A nanobody against a DUF6174 domain-containing protein

The surface this nanobody covers is a set of strands and neighbouring loops on a DUF6174 domain-containing protein from Bacterioplanoides sp. It includes an aromatic side chain in one loop, an acid-rich stretch in another, and the edge of a short helix. The structures, and the effect of each sequence change, are computed rather than measured.

Target sequence: MKSSYLMLMLGITTGCSWLAHSPAEAPENYTMRVTQQCFCHPQFSGPFDIEIRQGAPYRAVRSSDGKAIPLSWVGNEVPDLAVIMRRIQQAEAQAAYQLEINWSDEAGIPSSVYIDRSEMIADDEVTYRIENFQRL

Starting nanobody: QVQLVESGGGLVQAGGSLRLSCAASGSTLINYDGGWYRQAPGKERELVAAIKSSNGATYYADSVKGRFTISRDNAKNTVYLQMNSLKPEDTAVYYCAAKNPRLFEEYWGQGTQVTVSS

Co-folded model of the target and the binder:
Amino acid sequence: MKSSYLMLMLGITTGCSWLAHSPAEAPENYTMRVTQQCFCHPQFSGPFDIEIRQGAPYRAVRSSDGKAIPLSWVGNEVPDLAVIMRRIQQAEAQAAYQLEINWSDEAGIPSSVYIDRSEMIADDEVTYRIENFQRL
Amino acid sequence: QVQLVESGGGLVQAGGSLRLSCAASGSTLINYDGGWYRQAPGKERELVAAIKSSNGATYYADSVKGRFTISRDNAKNTVYLQMNSLKPEDTAVYYCAAKNPRLFEEYWGQGTQVTVSS
Repeated sequence: MKSSYLMLMLGITTGCSWLAHSPAEAPENYTMRVTQQCFCHPQFSGPFDIEIRQGAPYRAVRSSDGKAIPLSWVGNEVPDLAVIMRRIQQAEAQAAYQLEINWSDEAGIPSSVYIDRSEMIADDEVTYRIENFQRL
Repeated sequence: QVQLVESGGGLVQAGGSLRLSCAASGSTLINYDGGWYRQAPGKERELVAAIKSSNGATYYADSVKGRFTISRDNAKNTVYLQMNSLKPEDTAVYYCAAKNPRLFEEYWGQGTQVTVSS
């Protein structure tokens, strides 16, 4: 009775090119420099050097002067890699007007991500730039 | 290199109007989205209005909707903010921004003071 799943469900259309270019889950332990550009609050634009350990913010500084920023910003107003990857997935699921990803040499880690969610909304664009990514 | 200069700020009574101008030099604004931010004493800078270069789509903060209008004149290389029905709460330094998020470029003006007296 449950037999049929229609076996058709097993015929997944290949997304091989997608797998090669899809964002991976965020590493648990890494450092990176992150910058975002948007019509958002400029204190969160960066660049920031952030360190994530065991999936949580460990250290974060403003790149220009090395001064610490509140860790509570990381993963919220200051995007970490988990946030960026989630926003890529949301853009794909919601058929964003534009999504452009440049990939780094590290597999599954973008070097830049541009998202324009709606053609008709002026504050709904963002670019994330990721530099100096290193797994720990 | 783009340089932005704001003008049109000043003192105005509540209920009055001002028109801010943001003139660009050094390059055209045609490829840049325009924005106006403001910063009141002791507060963080906040986005007030934005306009896309590509199609003129706009954004307004809730606190200014229906009272403020952003516009652009590409021939004059200028972005405007028409501010009507001004309130004392609108008192701030207003900053123009020109941004192209796709190219990761942004420029800021030096700011112009707007003071709304009761």

Residues are numbered sequentially along each chain, not by an antibody scheme. At the start, the binder's framework meets target residues F39 to P42, its CDR2 loop faces the stretch from D116 to E125, and its CDR3 loop lies across the strands. Each variant is made from the best design so far and compared with it.

Problem: Is predicted binding preserved, improved or reduced following F104M?

Solution: Preserved. In the binder's CDR3, F104 rests on target strand residues T35, Q36, Q37, T127 and R129. Methionine reaches all of these except Q36, which suggests that a long, flexible, nonpolar side chain can stand in for the ring. With no gain, F104 stays.

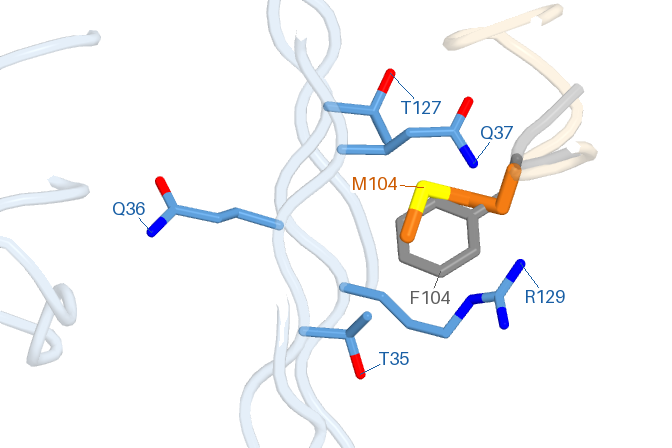
F104M beside target T35, Q36, Q37, T127 and R129, with the old side chain gray, the new one orange and target residues blue. Each close-up shows one of several predicted models, with close polar atoms joined by dashes; some don't hold up in repeat predictions, and the text doesn't count them.

Problem: How would E106L change the binder's modelled engagement with the target?

Solution: It weakens engagement. E106 in CDR3 only grazes target Q37, yet with leucine the complex has no reliable predicted arrangement. So faint a contact does not explain the loss, though the glutamate may help shape the loop. The edit is dropped.

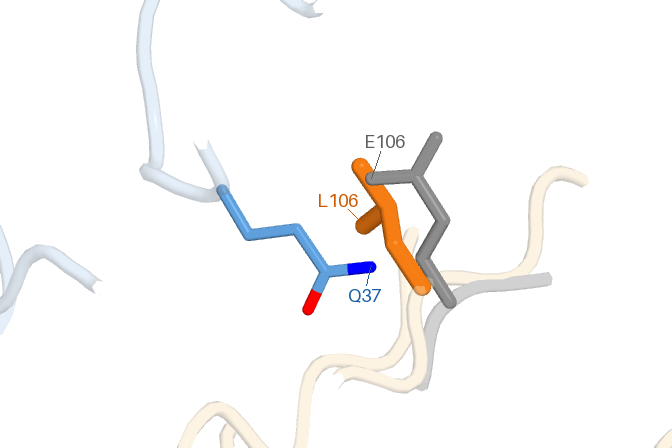
E106L near target Q37.

Problem: How do K52R, A57S and R102K together change predicted binding?

Solution: They boost it. In CDR2, R52 keeps the lysine's salt bridges to target D116 and E125 and its hydrogen bonds to the backbone of S118 and E119. It adds a hydrogen bond to the I121 backbone and packs against E119. Binder S57 lies against target M120 as alanine did, and K102 in CDR3 keeps the arginine's contacts with Q98, E100 and Y114. Binder E106 also settles against Q37. Arginine's broad, charged tip plausibly suits the acidic loop, but no single edit can be credited. All three carry forward.

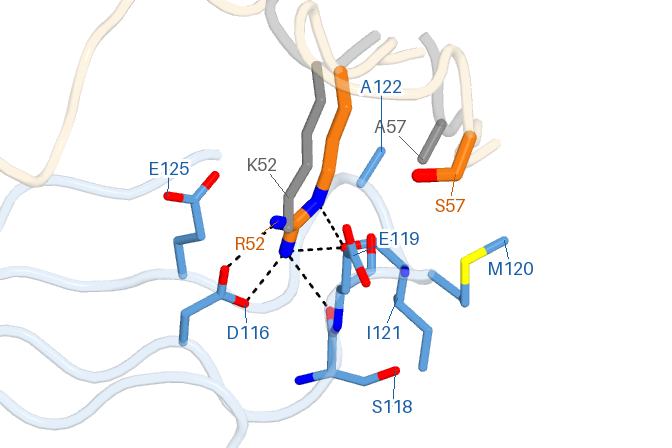
K52R and A57S beside target D116, the S118 to A122 stretch and E125.

Problem: Does F104L strengthen predicted binding to the target?

Solution: No, binding gets much weaker. Where the binder's phenylalanine spans the strands from T35 to R129, leucine leaves the binding arrangement uncertain. Since methionine is tolerated, being nonpolar is apparently not enough, and a shorter, branched side chain may cover this surface poorly. F104 is kept.

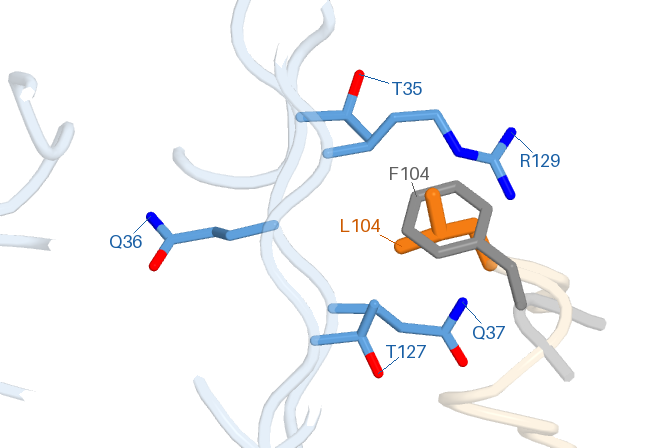
F104L by target T35, Q36, Q37, T127 and R129.

Problem: Would you expect Y59R to loosen the binder's hold on the target?

Solution: Yes, it is predicted to loosen. Y59 in CDR2 packs against target D123, and arginine keeps that contact while adding a salt bridge. The contacts alone do not explain the decline; perhaps an exposed charge pair is worth less here than a rigid ring. Y59 remains.

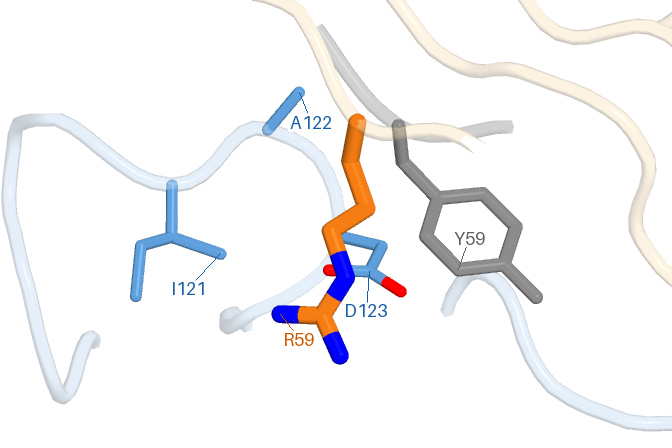
Y59R near target I121, A122 and D123.

Problem: Could you say whether, after P101I, the binder is predicted to attach better than before?

Solution: Yes, it attaches far better. P101 in CDR3 touches target E125 and forms a backbone hydrogen bond with T127. Isoleucine retains these and also packs against Q37, C38, F39 and V126. Its branched hydrocarbon side chain seems to fill a space between the target's strands and the F39 loop that proline leaves open. This becomes the best design so far.

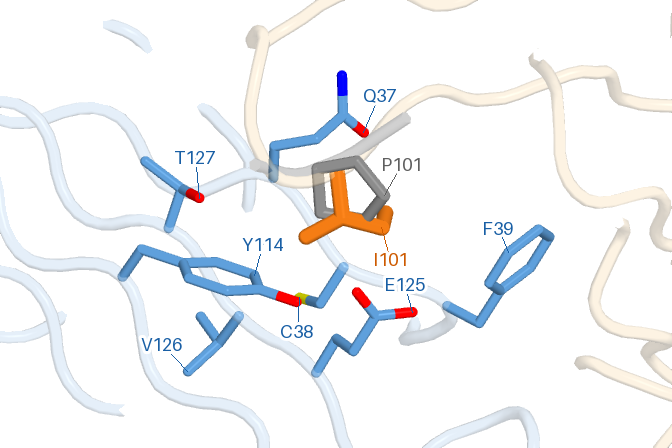
P101I among target Q37, C38, F39, Y114, E125, V126 and T127.

Problem: Is predicted binding preserved, improved or reduced following G34S, R52K and N100L?

Solution: Reduced. Position 34 in the binder's CDR1 only brushes target F39, whether glycine or serine. K52 keeps the arginine's salt bridges and hydrogen bonds but stops packing against E119. In CDR3, N100 skims Q37, while leucine finds no consistent partner. These small changes do not single out a cause, and none of the edits is kept.

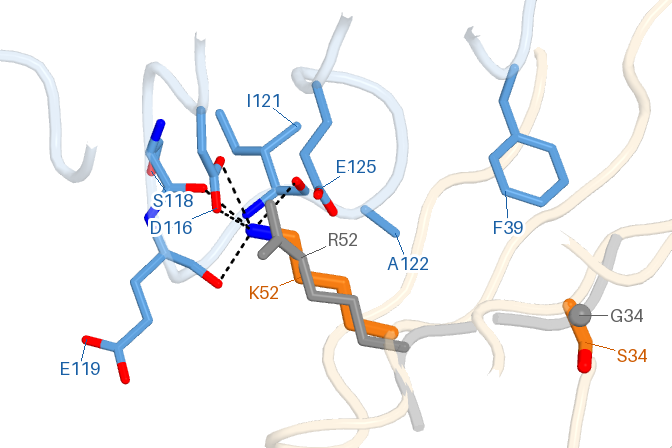
R52K and G34S near target F39, D116, S118, E119, I121, A122 and E125.

Problem: How would I51L, R52K and F104L change modelled engagement?

Solution: They weaken it. Binder position 51 in CDR2 hardly meets target A122 with either side chain. K52 loses the salt bridge to E125 and the packing on E119, while L104 stays on the strands but no longer reaches T35. Either position could contribute, as the edits come together. The best design so far is unchanged.

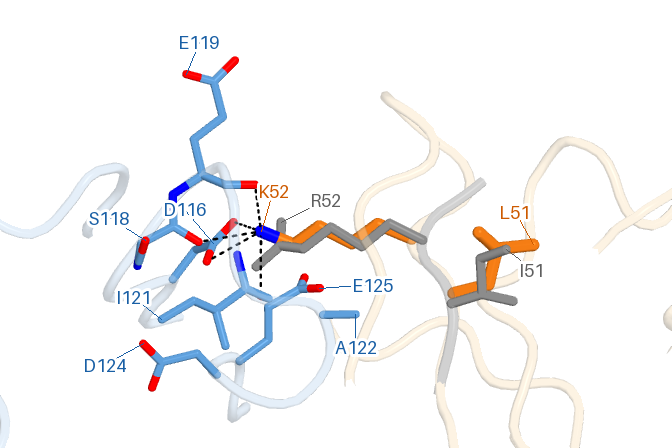
R52K and I51L beside target D116, S118, E119, I121, A122 and E125.

Problem: Briefly, how does D33G change predicted binding?

Solution: It boosts binding. D33 in CDR1 packs against target F39, but its negative charge sits close to that of target E125. Glycine gives up nearly all the packing and removes the charge. Relief from repulsion, and perhaps from crowding, appears to outweigh the lost contact. G33 joins the best design so far.

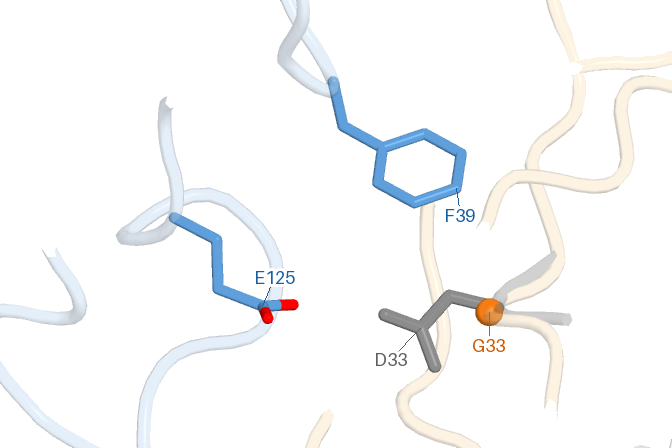
D33G next to target F39 and E125.

Problem: Do N55T, Y59F and F104H together strengthen predicted binding?

Solution: No, binding gets much weaker. In CDR2, N55 hydrogen-bonds to the backbone of target E119, whereas threonine merely rests against that residue. F59 meets D123 as tyrosine does. The smaller, more polar ring of H104 loses T127. Elsewhere, binder I101 loses a contact with Y114, and K102 its hydrogen bond to Q98. The cost cannot be assigned to one edit, and all are discarded.

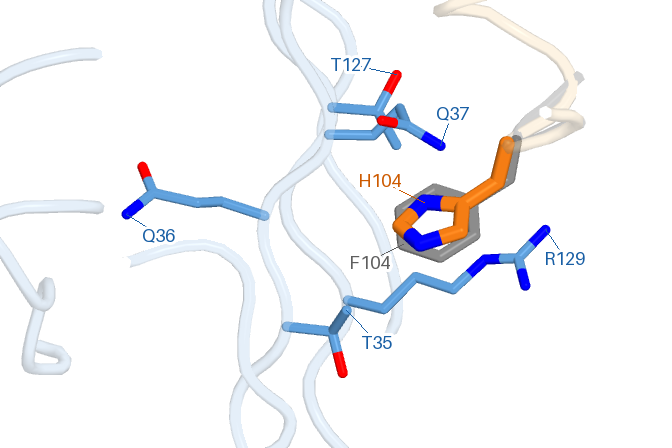
F104H against target T35, Q36, Q37, T127 and R129.

Problem: Would you expect G33F, A50D and R52Y to loosen the binder's hold?

Solution: Yes, it is predicted to loosen greatly. No dependable arrangement emerges, so only the old contacts offer clues. Binder G33 and A50, the latter in CDR2, sit by target F39, where a bulky ring could crowd and an acid could be awkwardly buried. Tyrosine cannot reproduce the salt bridges from R52 to D116 and E125. Any of these could be responsible, and the variant is set aside.

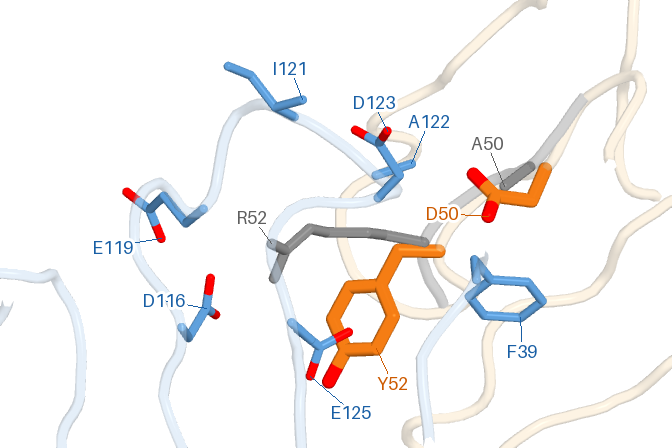
R52Y and A50D, laid onto the earlier design's pose, near target F39, D116, E119, A122 and E125.

Problem: Could you say whether, after R52H, the binder is predicted to attach better?

Solution: No, it attaches less well. Of the arginine's network in the acidic loop, histidine keeps only the packing on target A122, probably because it is shorter and mostly uncharged. Binder S57 gains hydrogen bonds to the backbone of M120 and A122, but these evidently do not compensate, and K102 loses its bond to Q98. R52 stays.

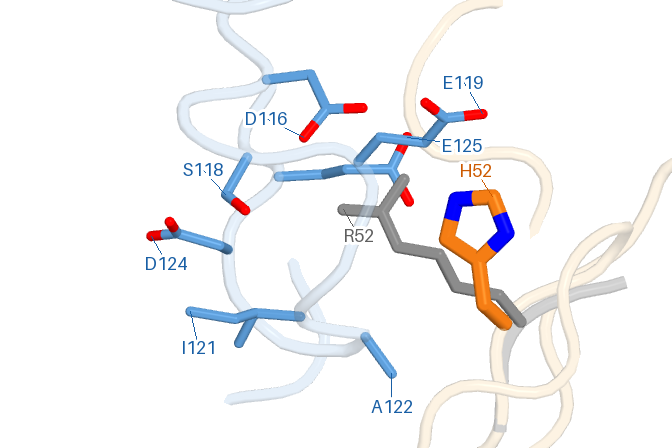
R52H facing target D116, S118, E119, I121, A122 and E125.

Problem: Is predicted binding preserved, improved or reduced following F104Y?

Solution: Reduced. The added hydroxyl allows a hydrogen bond to target T35, but the ring loses Q36, and binder K102 again lets go of Q98. The polar tip may shift how CDR3 sits on the strands. Phenylalanine is retained.

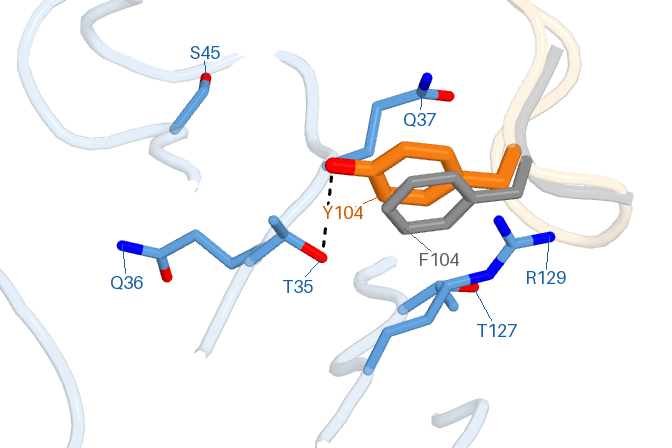
F104Y alongside target T35, Q36, Q37, T127 and R129.

Problem: How would K102I change modelled engagement with the target?

Solution: It weakens engagement sharply. The binder's K102 forms a salt bridge with target E100, hydrogen-bonds to Q98 and packs against Y114. Isoleucine keeps only the packing. The position seems to need a long side chain with a positive tip, which lysine and arginine both supply. K102 is kept.

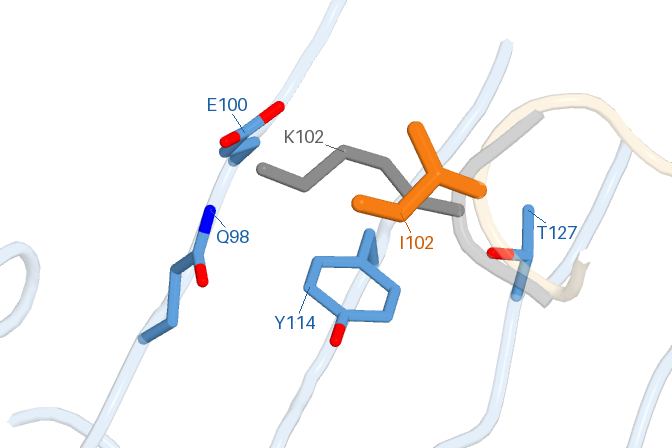
K102I near target Q98, E100 and Y114.

Problem: In short, how do S57A, I101P and K102R, each restoring a starting residue, change predicted binding?

Solution: They erode it. Binder A57 still meets target M120, and R102 still pairs with E100, though without the bond to Q98. P101 loses the isoleucine's packing on Q37, C38, F39 and Y114. Elsewhere, binder Y37 leaves F39 and F104 leaves Q36, while E105 gains a backbone hydrogen bond to Q37. The result fits the earlier gain from isoleucine without isolating it, and none of these edits carries forward.

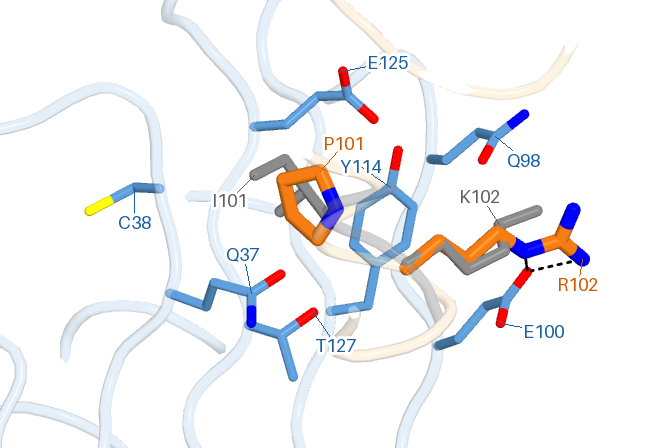
I101P and K102R among target Q37, C38, Q98, E100, Y114, E125 and T127.

Problem: Does G33I strengthen predicted binding to the target?

Solution: No, binding gets much weaker. Isoleucine restores the packing on target F39 that glycine largely lacks, but binder R45 loses contact with P42, and K102 with Q98. Bulk here may nudge the whole binder out of place, which would fit glycine outperforming both aspartate and isoleucine. G33 stays.

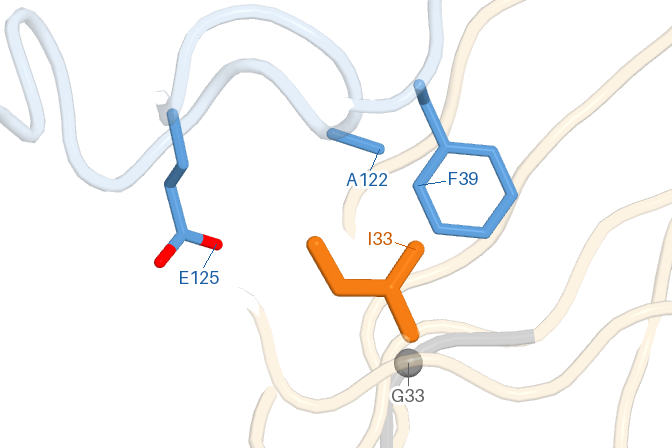
G33I close to target F39, A122 and E125.

The best design overall carries D33G, K52R, A57S, P101I and R102K. It is predicted to bind far better than the start, with a confidently modelled interface.

Final nanobody: QVQLVESGGGLVQAGGSLRLSCAASGSTLINYGGGWYRQAPGKERELVAAIRSSNGSTYYADSVKGRFTISRDNAKNTVYLQMNSLKPEDTAVYYCAAKNIKLFEEYWGQGTQVTVSS

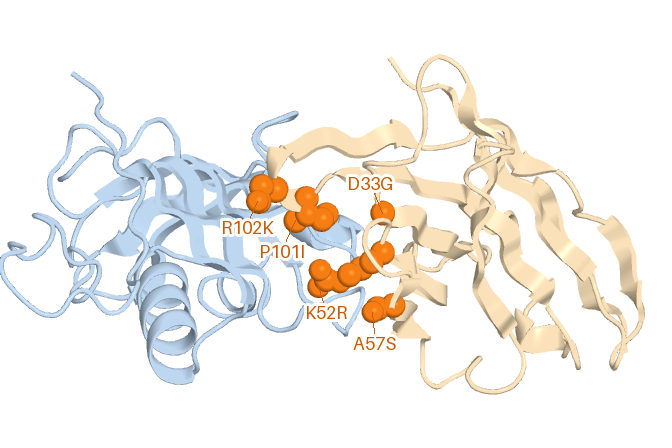
The final complex, with the target pale blue, the binder pale orange and the side chains that differ from the start as orange spheres.

The predictions favor a binder that surrounds target F39 with nonpolar surface and meets the target's acids with long, positive side chains. Binder Y37, L47, A50, K99 and I101 enclose F39, while R45 and W108 rest on P42. Isoleucine at 101 gives the clearest gain, and glycine does best at 33. Position 52 favors arginine reaching target D116, E125 and the loop backbone, and 102 favors lysine, or possibly arginine, facing E100. Position 104 favors phenylalanine or methionine across the strands.

The predictions argue against an acid or bulk at 33, histidine at 52, isoleucine at 102, leucine or tyrosine at 104, and leucine in place of E106. An added salt bridge or hydrogen bond is no guarantee of better modelled binding, as arginine at 59 and tyrosine at 104 show.